A binder for this site on a Pasteurellaceae toxin of the RelE/ParE family (type II toxin-antitoxin system) faced a mixed chemical problem. Leucines, alanines and aromatic rings lay among lysines, glutamine and glutamate, so covering the nonpolar surface also meant approaching groups that are costly to strip of water.

The target sequence was: MRIFKTKAFNKFAQKNHILDSELLEAVVRAEQGLIDTDLGGAIIKQRIAREGQGRSGGFRSFIFYRINENSYFVAGISKNARNNISAQELAALKKLAKAYAALTPQQIELQIQNRLFIEVLPEGKHE

The binder was a nanobody, numbered here sequentially along its chain, and it began as: EVQLVESGGGVVQPGGSLRLSCVASRIGSLVDERAWYRQTPGNQRDWLATIREQIPPEYADSVKGRFTVSRDNAKNTVYLQMNSLRPEDTALYYCRDDVKKYWGQGTLVTVSS

This is the structural model for those sequences.
Amino acid sequence: MRIFKTKAFNKFAQKNHILDSELLEAVVRAEQGLIDTDLGGAIIKQRIAREGQGRSGGFRSFIFYRINENSYFVAGISKNARNNISAQELAALKKLAKAYAALTPQQIELQIQNRLFIEVLPEGKHE
Amino acid sequence: EVQLVESGGGVVQPGGSLRLSCVASRIGSLVDERAWYRQTPGNQRDWLATIREQIPPEYADSVKGRFTVSRDNAKNTVYLQMNSLRPEDTALYYCRDDVKKYWGQGTLVTVSS
């Protein structure tokens, strides 16, 4: 399974210093059946576990989970924002997930080439 | 609150071009889906185009090949490039946030000699 961030999520992750290893951990939990919230329509909400944050801190991610063997981090919220996803936003995410399912492999590769999808990779030990 | 401001409307001759802009005061939703519509007096608003992140833009058949949507995320702006304009393109043009269902105030496009 390949794992991606959207460009928008990547900006959120960079702003909040969220590491790719922390995103991978959230997906590994989902693969083990530990899904924090299943929103339907191939959408899950996962807490991003942060070193030193405890249980009250951190961020939530919205993931298009296992769409054609791919998973996509598409949006994030901070706990400090206090707002959950609205019904209108969830409906829009479900519509977007269906559109993602219709993307061809060629369209996906084009998005990667244009840095609109950024692959989440295990951090190498290379410097 | 999302506020949308359209601009770039005006008078243009048939065959001419205009570029409309739609600036959002802020992106208040987790998904940025914006659309262009137009309206003539006494008629419903007609959908023209929709732009979403990572998904190819969608167009109404009546404008395919002549109109192009694009976005500048740094400016929270969506554009509608209108080429080969015809008198029947004369209308009020609206931008809409299709997630929160907010409309802009519209910008008038008049295509006449």

Nothing here was measured, and every structure and outcome is a computed prediction. In each trial, mutations were made in the nanobody that had ranked highest so far, the running best, and the result was compared with it.

The first trial made Leu30→Ile/Val31→Ile/Arg52→Leu. In the binder's CDR1 loop, Leu30 lay against target Phe62, Ile77, Ile85 and Glu89, and Val31 against Ala92 and Leu93. In CDR2, Arg52 rested on target Leu96, close to the positive charge of Lys95.

The design ranked better and became the running best. Ile30 traded target Ile77 for Ala75 and Leu93 while keeping a backbone hydrogen bond to Glu89, Ile31 kept valine's partners, and Leu52 lay along target Lys95 and Leu96. Relief from charge repulsion plausibly helped, although the three effects could not be separated.

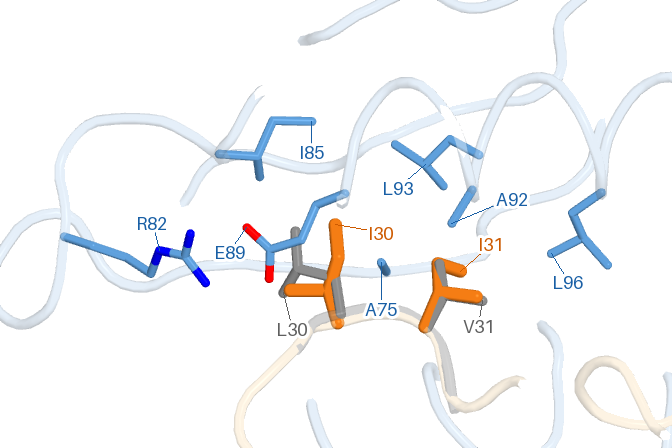
Leu30→Ile/Val31→Ile near target Ala75, Ile85, Glu89 and Leu93, with old side chains gray, new ones orange and target residues blue. Throughout, dashed lines are the polar contacts of just the one model drawn; only those that persist from model to model count as bonds in the text.

Trial 2 tested Gly28→His/Leu52→Glu/Lys100→Tyr. Gly28 and Lys100 only grazed target Glu89 and Gln88, respectively, while Leu52 covered Lys95 and Leu96. This combination ranked far worse. The binder's new tyrosine met target Gln88 and hydrogen-bonded to Ser86, but the pose shifted and Glu52 lost contact with Lys95. An opposite charge nearby thus did not guarantee a salt bridge, and a carboxylate against target Leu96 was probably costly.

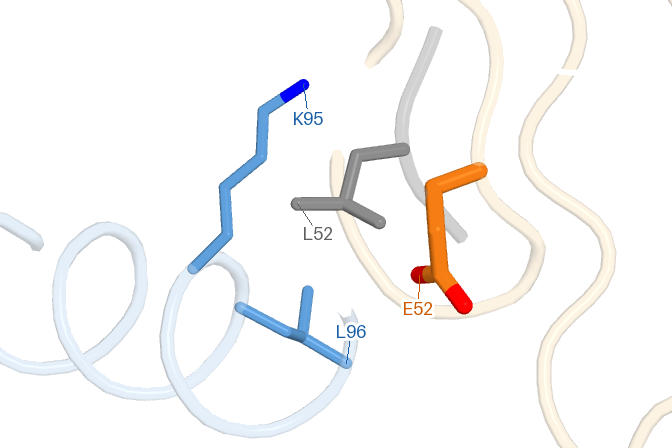
Leu52→Glu beside target Lys95 and Leu96.

Next came Ile31→Val/Leu52→Ala/Gln54→Thr. Ile31 touched target Ala92 and Leu93, Leu52 touched Lys95 and Leu96, and Gln54 met Leu116 while hydrogen-bonding to target Tyr100 and, through its backbone, Gln111. The result ranked far worse. Thr54 kept both bonds and Val31 kept its neighbors, but Ala52 scarcely reached target Leu96. Lost nonpolar coverage was a likely contributor.

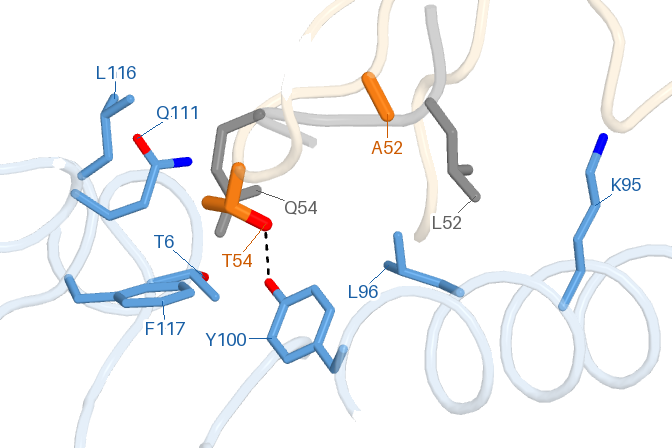
Gln54→Thr and Leu52→Ala with target Lys95, Leu96, Tyr100 and Gln111.

Trial 4 introduced Gly28→Ile/Ile30→Val. Gly28 brushed target Glu89, and Ile30 sat among Phe62, Ala75, Ile85, Glu89 and Leu93. The pair ranked worse. Ile28 made only glancing contacts, and Val30, one carbon shorter than isoleucine, no longer reached target Phe62 or Leu93, which suggested an underfilled pocket.

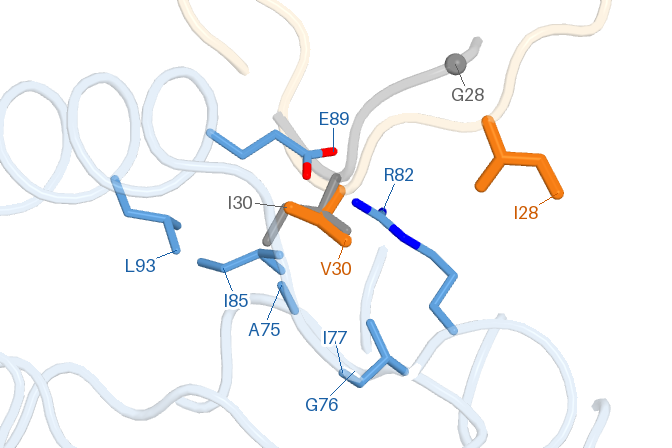
Ile30→Val and Gly28→Ile among target Ala75, Arg82, Ile85, Glu89 and Leu93.

In trial 5, Gln54→Asp/Val99→Ile replaced the glutamine bonded to target Tyr100 and Gln111, along with a CDR3 valine lying on target Gln88, Glu89 and Ala92. It ranked better, and both mutations were carried forward. Asp54 stayed against target Leu116 but lost the hydrogen bonds, and Ile99 touched Gln88 and Glu89. These local contacts did not explain the gain. Binder Ile31, however, now also reached target Glu89 and Leu96, so CDR1 may have seated more closely.

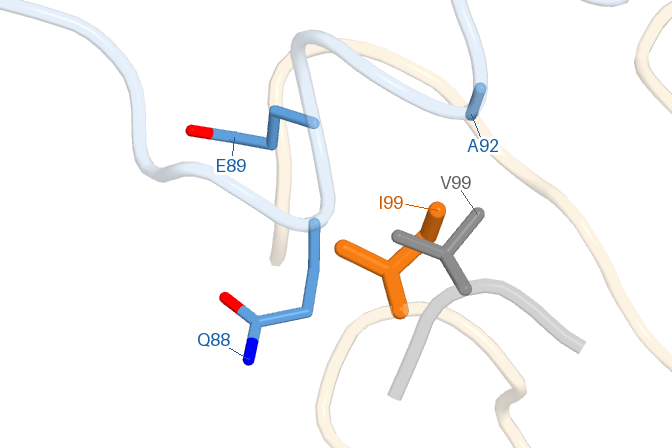
Val99→Ile next to target Gln88, Glu89 and Ala92.

Trial 6 combined Gly28→Asp/Ile55→Val/Glu58→Lys. Of the old residues, only Ile55 had steady partners, namely target Leu96, Ala99 and Tyr100. The variant ranked worse. Val55 lost target Leu96, Asp28 skimmed Glu89, and Lys58 found no lasting contact. Either the shorter side chain at 55 or the approach of two acids could have contributed.

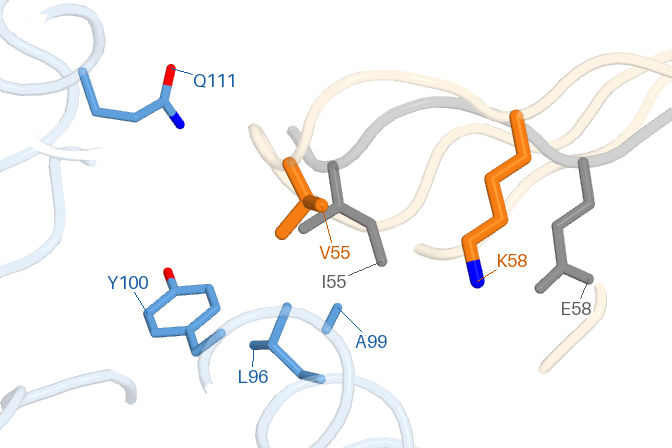
Ile55→Val and Glu58→Lys with target Leu96, Ala99 and Tyr100.

Leu52→Tyr/Glu53→Asp followed, changing two residues that leaned on target Leu96, with Leu52 also touching Lys95. The ranking was about the same, and the running best stayed. Tyr52 kept only Leu96, Asp53 moved to target Ala8, and binder Asp54 gained a hydrogen bond to target Thr6, while binder Ile31 lost Glu89 and Leu96. Gains in one loop may have offset losses in the other.

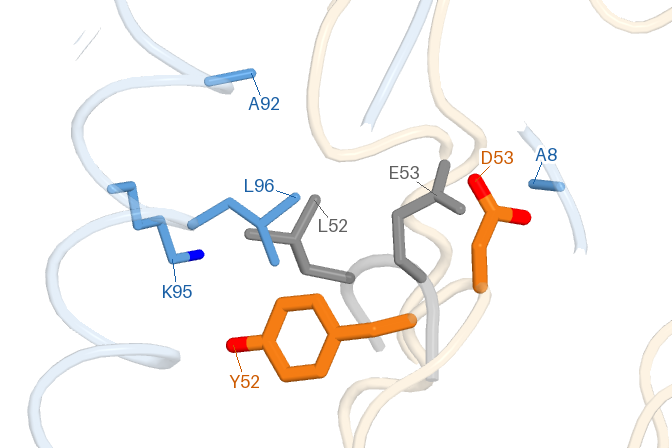
Leu52→Tyr/Glu53→Asp near target Ala8, Lys95 and Leu96.

Trial 8 made Ile99→His alone, where isoleucine had rested on target Gln88 and Glu89. Histidine ranked far worse. It touched Gln88 and Ala92 but not Glu89, and binder Ser29 and Ile31 lost that glutamate too. The flat, polar ring apparently fitted this helix face less well than an aliphatic chain, with effects that spread into CDR1.

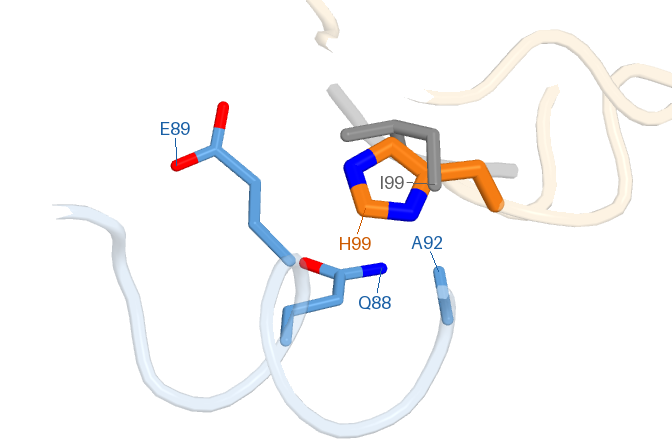
Ile99→His against target Gln88, Glu89 and Ala92.

Trial 9 was the reversion Ile31→Val, at a residue that by then spanned target Glu89, Ala92, Leu93 and Leu96. It ranked worse, with valine reaching only Ala92 and Leu93. This isolated one mutation from the first trial and showed that isoleucine was preferred in this background, probably because its extra carbon extended contact along the helix.

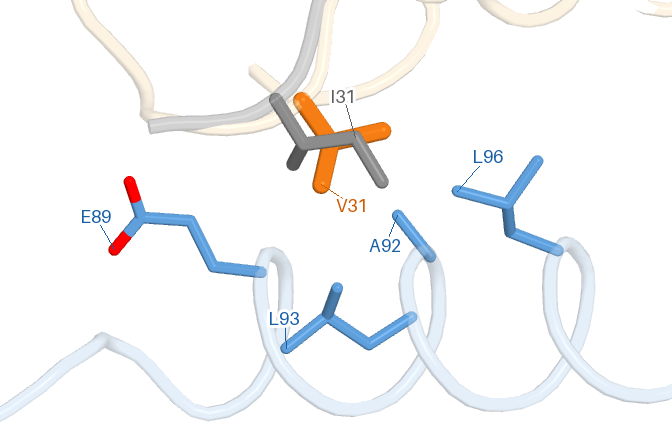
Ile31→Val along target Glu89, Ala92, Leu93 and Leu96.

In trial 10, Pro57→Leu altered a CDR2 residue that had no steady contact with the target. The mutant ranked better and became the running best. Leu57 lay against target Lys95, although binder Ile55 lost target Ala99. Lysine has a hydrocarbon stem beneath its charged tip, and covering it may have supplied the gain. Removing proline's backbone constraint may also have mattered.

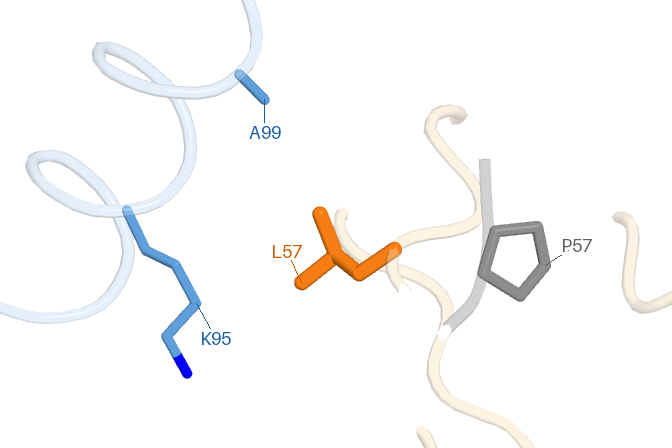
Pro57→Leu near target Lys95 and Ala99.

Trial 11 applied Asp54→Met/Ile55→Val/Asp98→Asn. In the new running best, Asp54 formed a salt bridge with target Lys7 and touched Leu116, Ile55 met Leu96 and Tyr100, and Asp98 had no stable partner. The ranking hardly moved, and the mutations were not kept. Met54 retained only target Leu116 and Val55 only Leu96. New contacts, from binder Leu52 to target Ala92 and binder Ile99 to target Gln88, perhaps compensated.

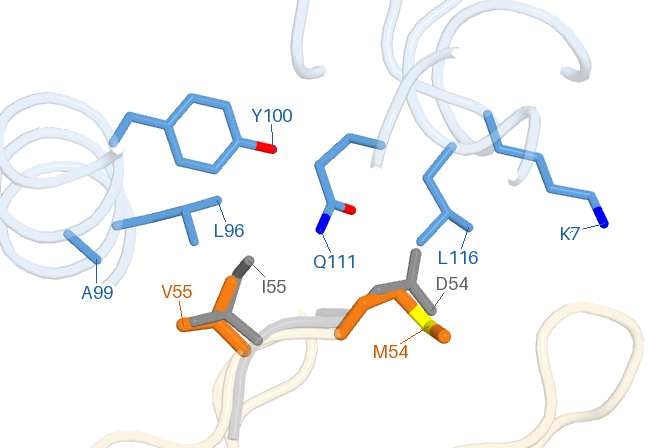
Ile55→Val and Asp54→Met with target Lys7, Leu96, Tyr100 and Leu116.

Trial 12 made Ile30→Leu/Ile31→His. Ile30 occupied the pocket lined by target Phe62, Ala75, Ile85 and Glu89, and Ile31 lay along the helix from Glu89 to Leu96. The design ranked far worse and yielded no reliable model of the complex, so its contacts could not be read. Since leucine at 30 had been accommodated in the starting design, the polar histidine was the likelier cause.

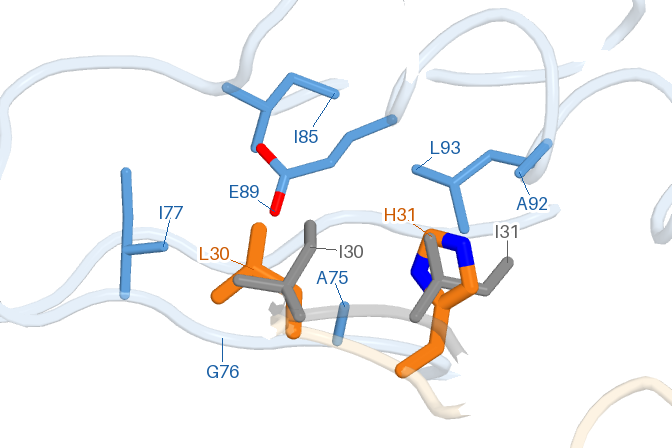
Ile30→Leu/Ile31→His with target Ala75, Ile85, Glu89, Ala92 and Leu93.

Leu52→Phe/Ile99→Phe came next. Leu52 covered target Lys95 and Leu96, whereas Ile99 now only brushed Gln88, Glu89 and Ala92. With both rings in place the design ranked far worse, and its position on the target was uncertain. Crowding was conceivable, but tyrosine had been tolerated at 52, so ring size there was not a sufficient explanation.

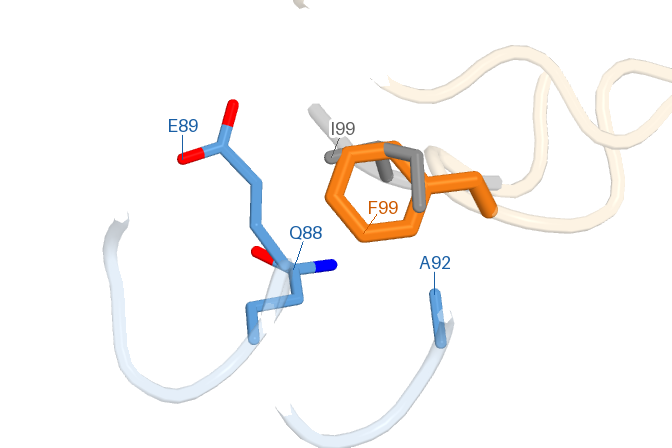
Ile99→Phe with target Gln88, Glu89 and Ala92.

Trial 14, Leu52→Asp/Asp54→Ile, replaced the leucine on target Lys95 and Leu96 and the aspartate paired with target Lys7. The exchange ranked far worse. Ile54 met target Thr6, Leu116 and Phe117, but the salt bridge was gone, Asp52 touched only Leu96, and binder Glu53 and Ile55 lost that leucine. As with glutamate earlier, an acid at 52 seemed poorly matched to a nonpolar patch.

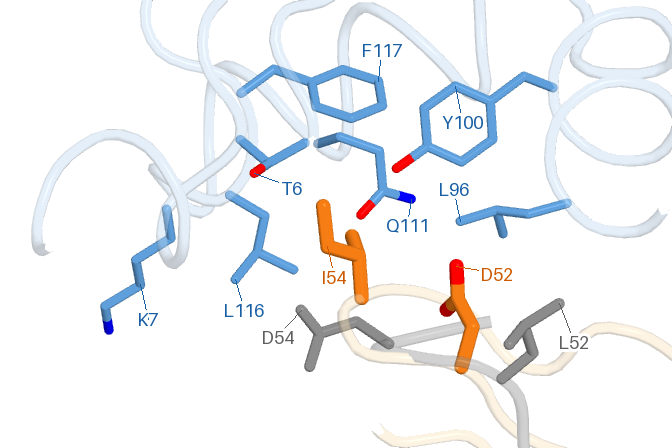
Asp54→Ile and Leu52→Asp among target Thr6, Lys7, Leu96, Leu116 and Phe117.

Trial 15 brought together Leu52→Phe/Asp54→Tyr/Leu57→Ala. Both leucines had touched target Lys95, with Leu52 also on Leu96, and Asp54 had engaged Lys7 and Leu116. This set ranked far worse. Phe52 kept leucine's partners, and Tyr54 spread over target Thr6, Lys7, Leu116 and Phe117, with hydrogen bonds to Ala8 and Gln111. Ala57 lost touch with the target, however, and binder Ile30 lost Phe62. Such losses, together with the missing salt bridge, may have outweighed the tyrosine's added contacts.

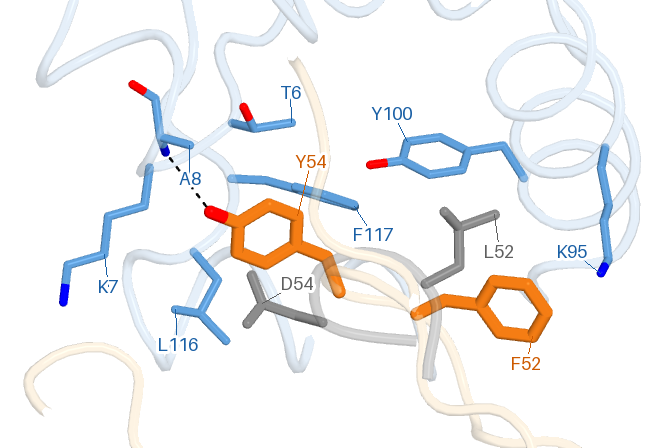
Asp54→Tyr and Leu52→Phe near target Lys7, Ala8, Lys95, Leu116 and Phe117.

In trial 16, Leu52→Pro was the only mutation, again at the residue covering target Lys95 and Leu96. Proline ranked far worse. It retained Leu96 but not Lys95, and binder Ile31 and Glu53 both lost Leu96. Its short reach and constrained backbone probably disturbed the surrounding fit, so nonpolar character alone appeared insufficient.

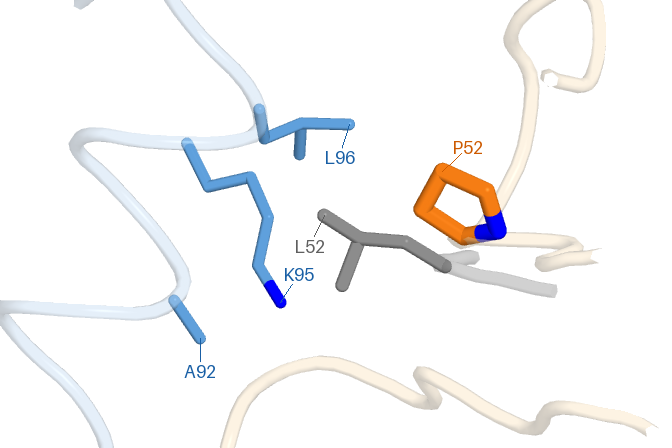
Leu52→Pro beside target Ala92, Lys95 and Leu96.

Trial 17 tested Ile30→Leu/Ile99→Asp. Ile30 sat against target Phe62, Ala75, Ile85 and Glu89, and Ile99 lightly touched Gln88, Glu89 and Ala92. The pair ranked far worse. Leu30 exchanged target Ile85 for Ile77, while Asp99 placed its negative charge near target Glu89, which binder Ser29 and Ile31 no longer contacted. Repulsion was a plausible cause, though it was not tested apart from the leucine.

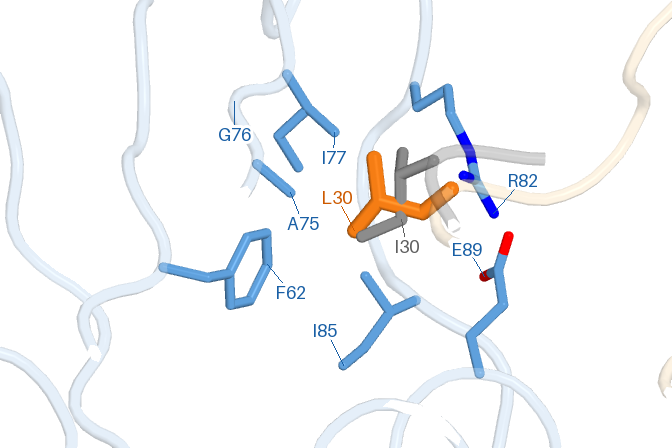
Ile30→Leu among target Phe62, Ala75, Ile77, Ile85 and Glu89.

The best design overall was the one from trial 10, carrying Leu30→Ile/Val31→Ile/Arg52→Leu/Gln54→Asp/Pro57→Leu/Val99→Ile. It ranked far better than the starting nanobody, and its interface was predicted with confidence.

Its sequence was: EVQLVESGGGVVQPGGSLRLSCVASRIGSIIDERAWYRQTPGNQRDWLATILEDIPLEYADSVKGRFTVSRDNAKNTVYLQMNSLRPEDTALYYCRDDIKKYWGQGTLVTVSS

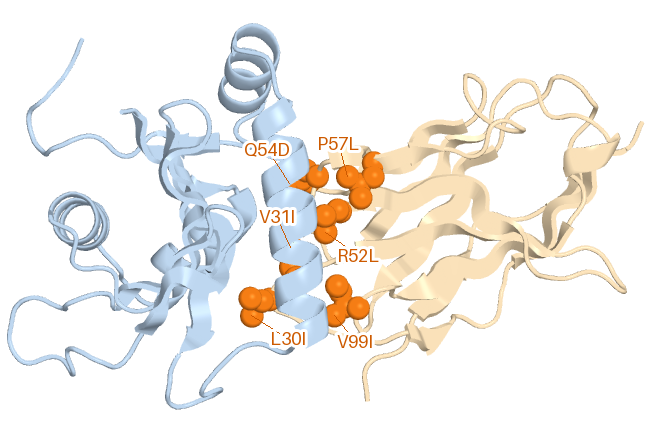
The final complex, with the target pale blue, the binder pale orange and the side chains that differ from the start as orange spheres.

Taken together, the predictions favored medium-sized aliphatic side chains along the target helix running from Gln88 to Tyr100. In CDR1, that meant isoleucine at binder position 30, in the pocket by target Phe62, Ala75 and Ile85, and isoleucine at 31, across the helix face. In CDR2, it meant leucines at 52 and 57 against target Lys95, with Leu52 and Ile55 covering target Leu96. Isoleucine also suited binder position 99, despite its light contact. Single mutations supported the choices at 31, 52, 57 and 99, whereas those at 30 and 55 rested on combined changes.

The favored design placed its salt bridges between binder Glu33, which was never varied, and target Lys95, and between binder Asp54 and target Lys7, although a variant with methionine at 54 ranked about as well. The predictions disfavored valine at 31, proline at 52 and histidine at 99. With less certainty, since other mutations came with them, they also argued against valine at 30, histidine at 31, alanine or a charged residue at 52, phenylalanine at 52 or 99, and an acid at 99 beside the target's Glu89.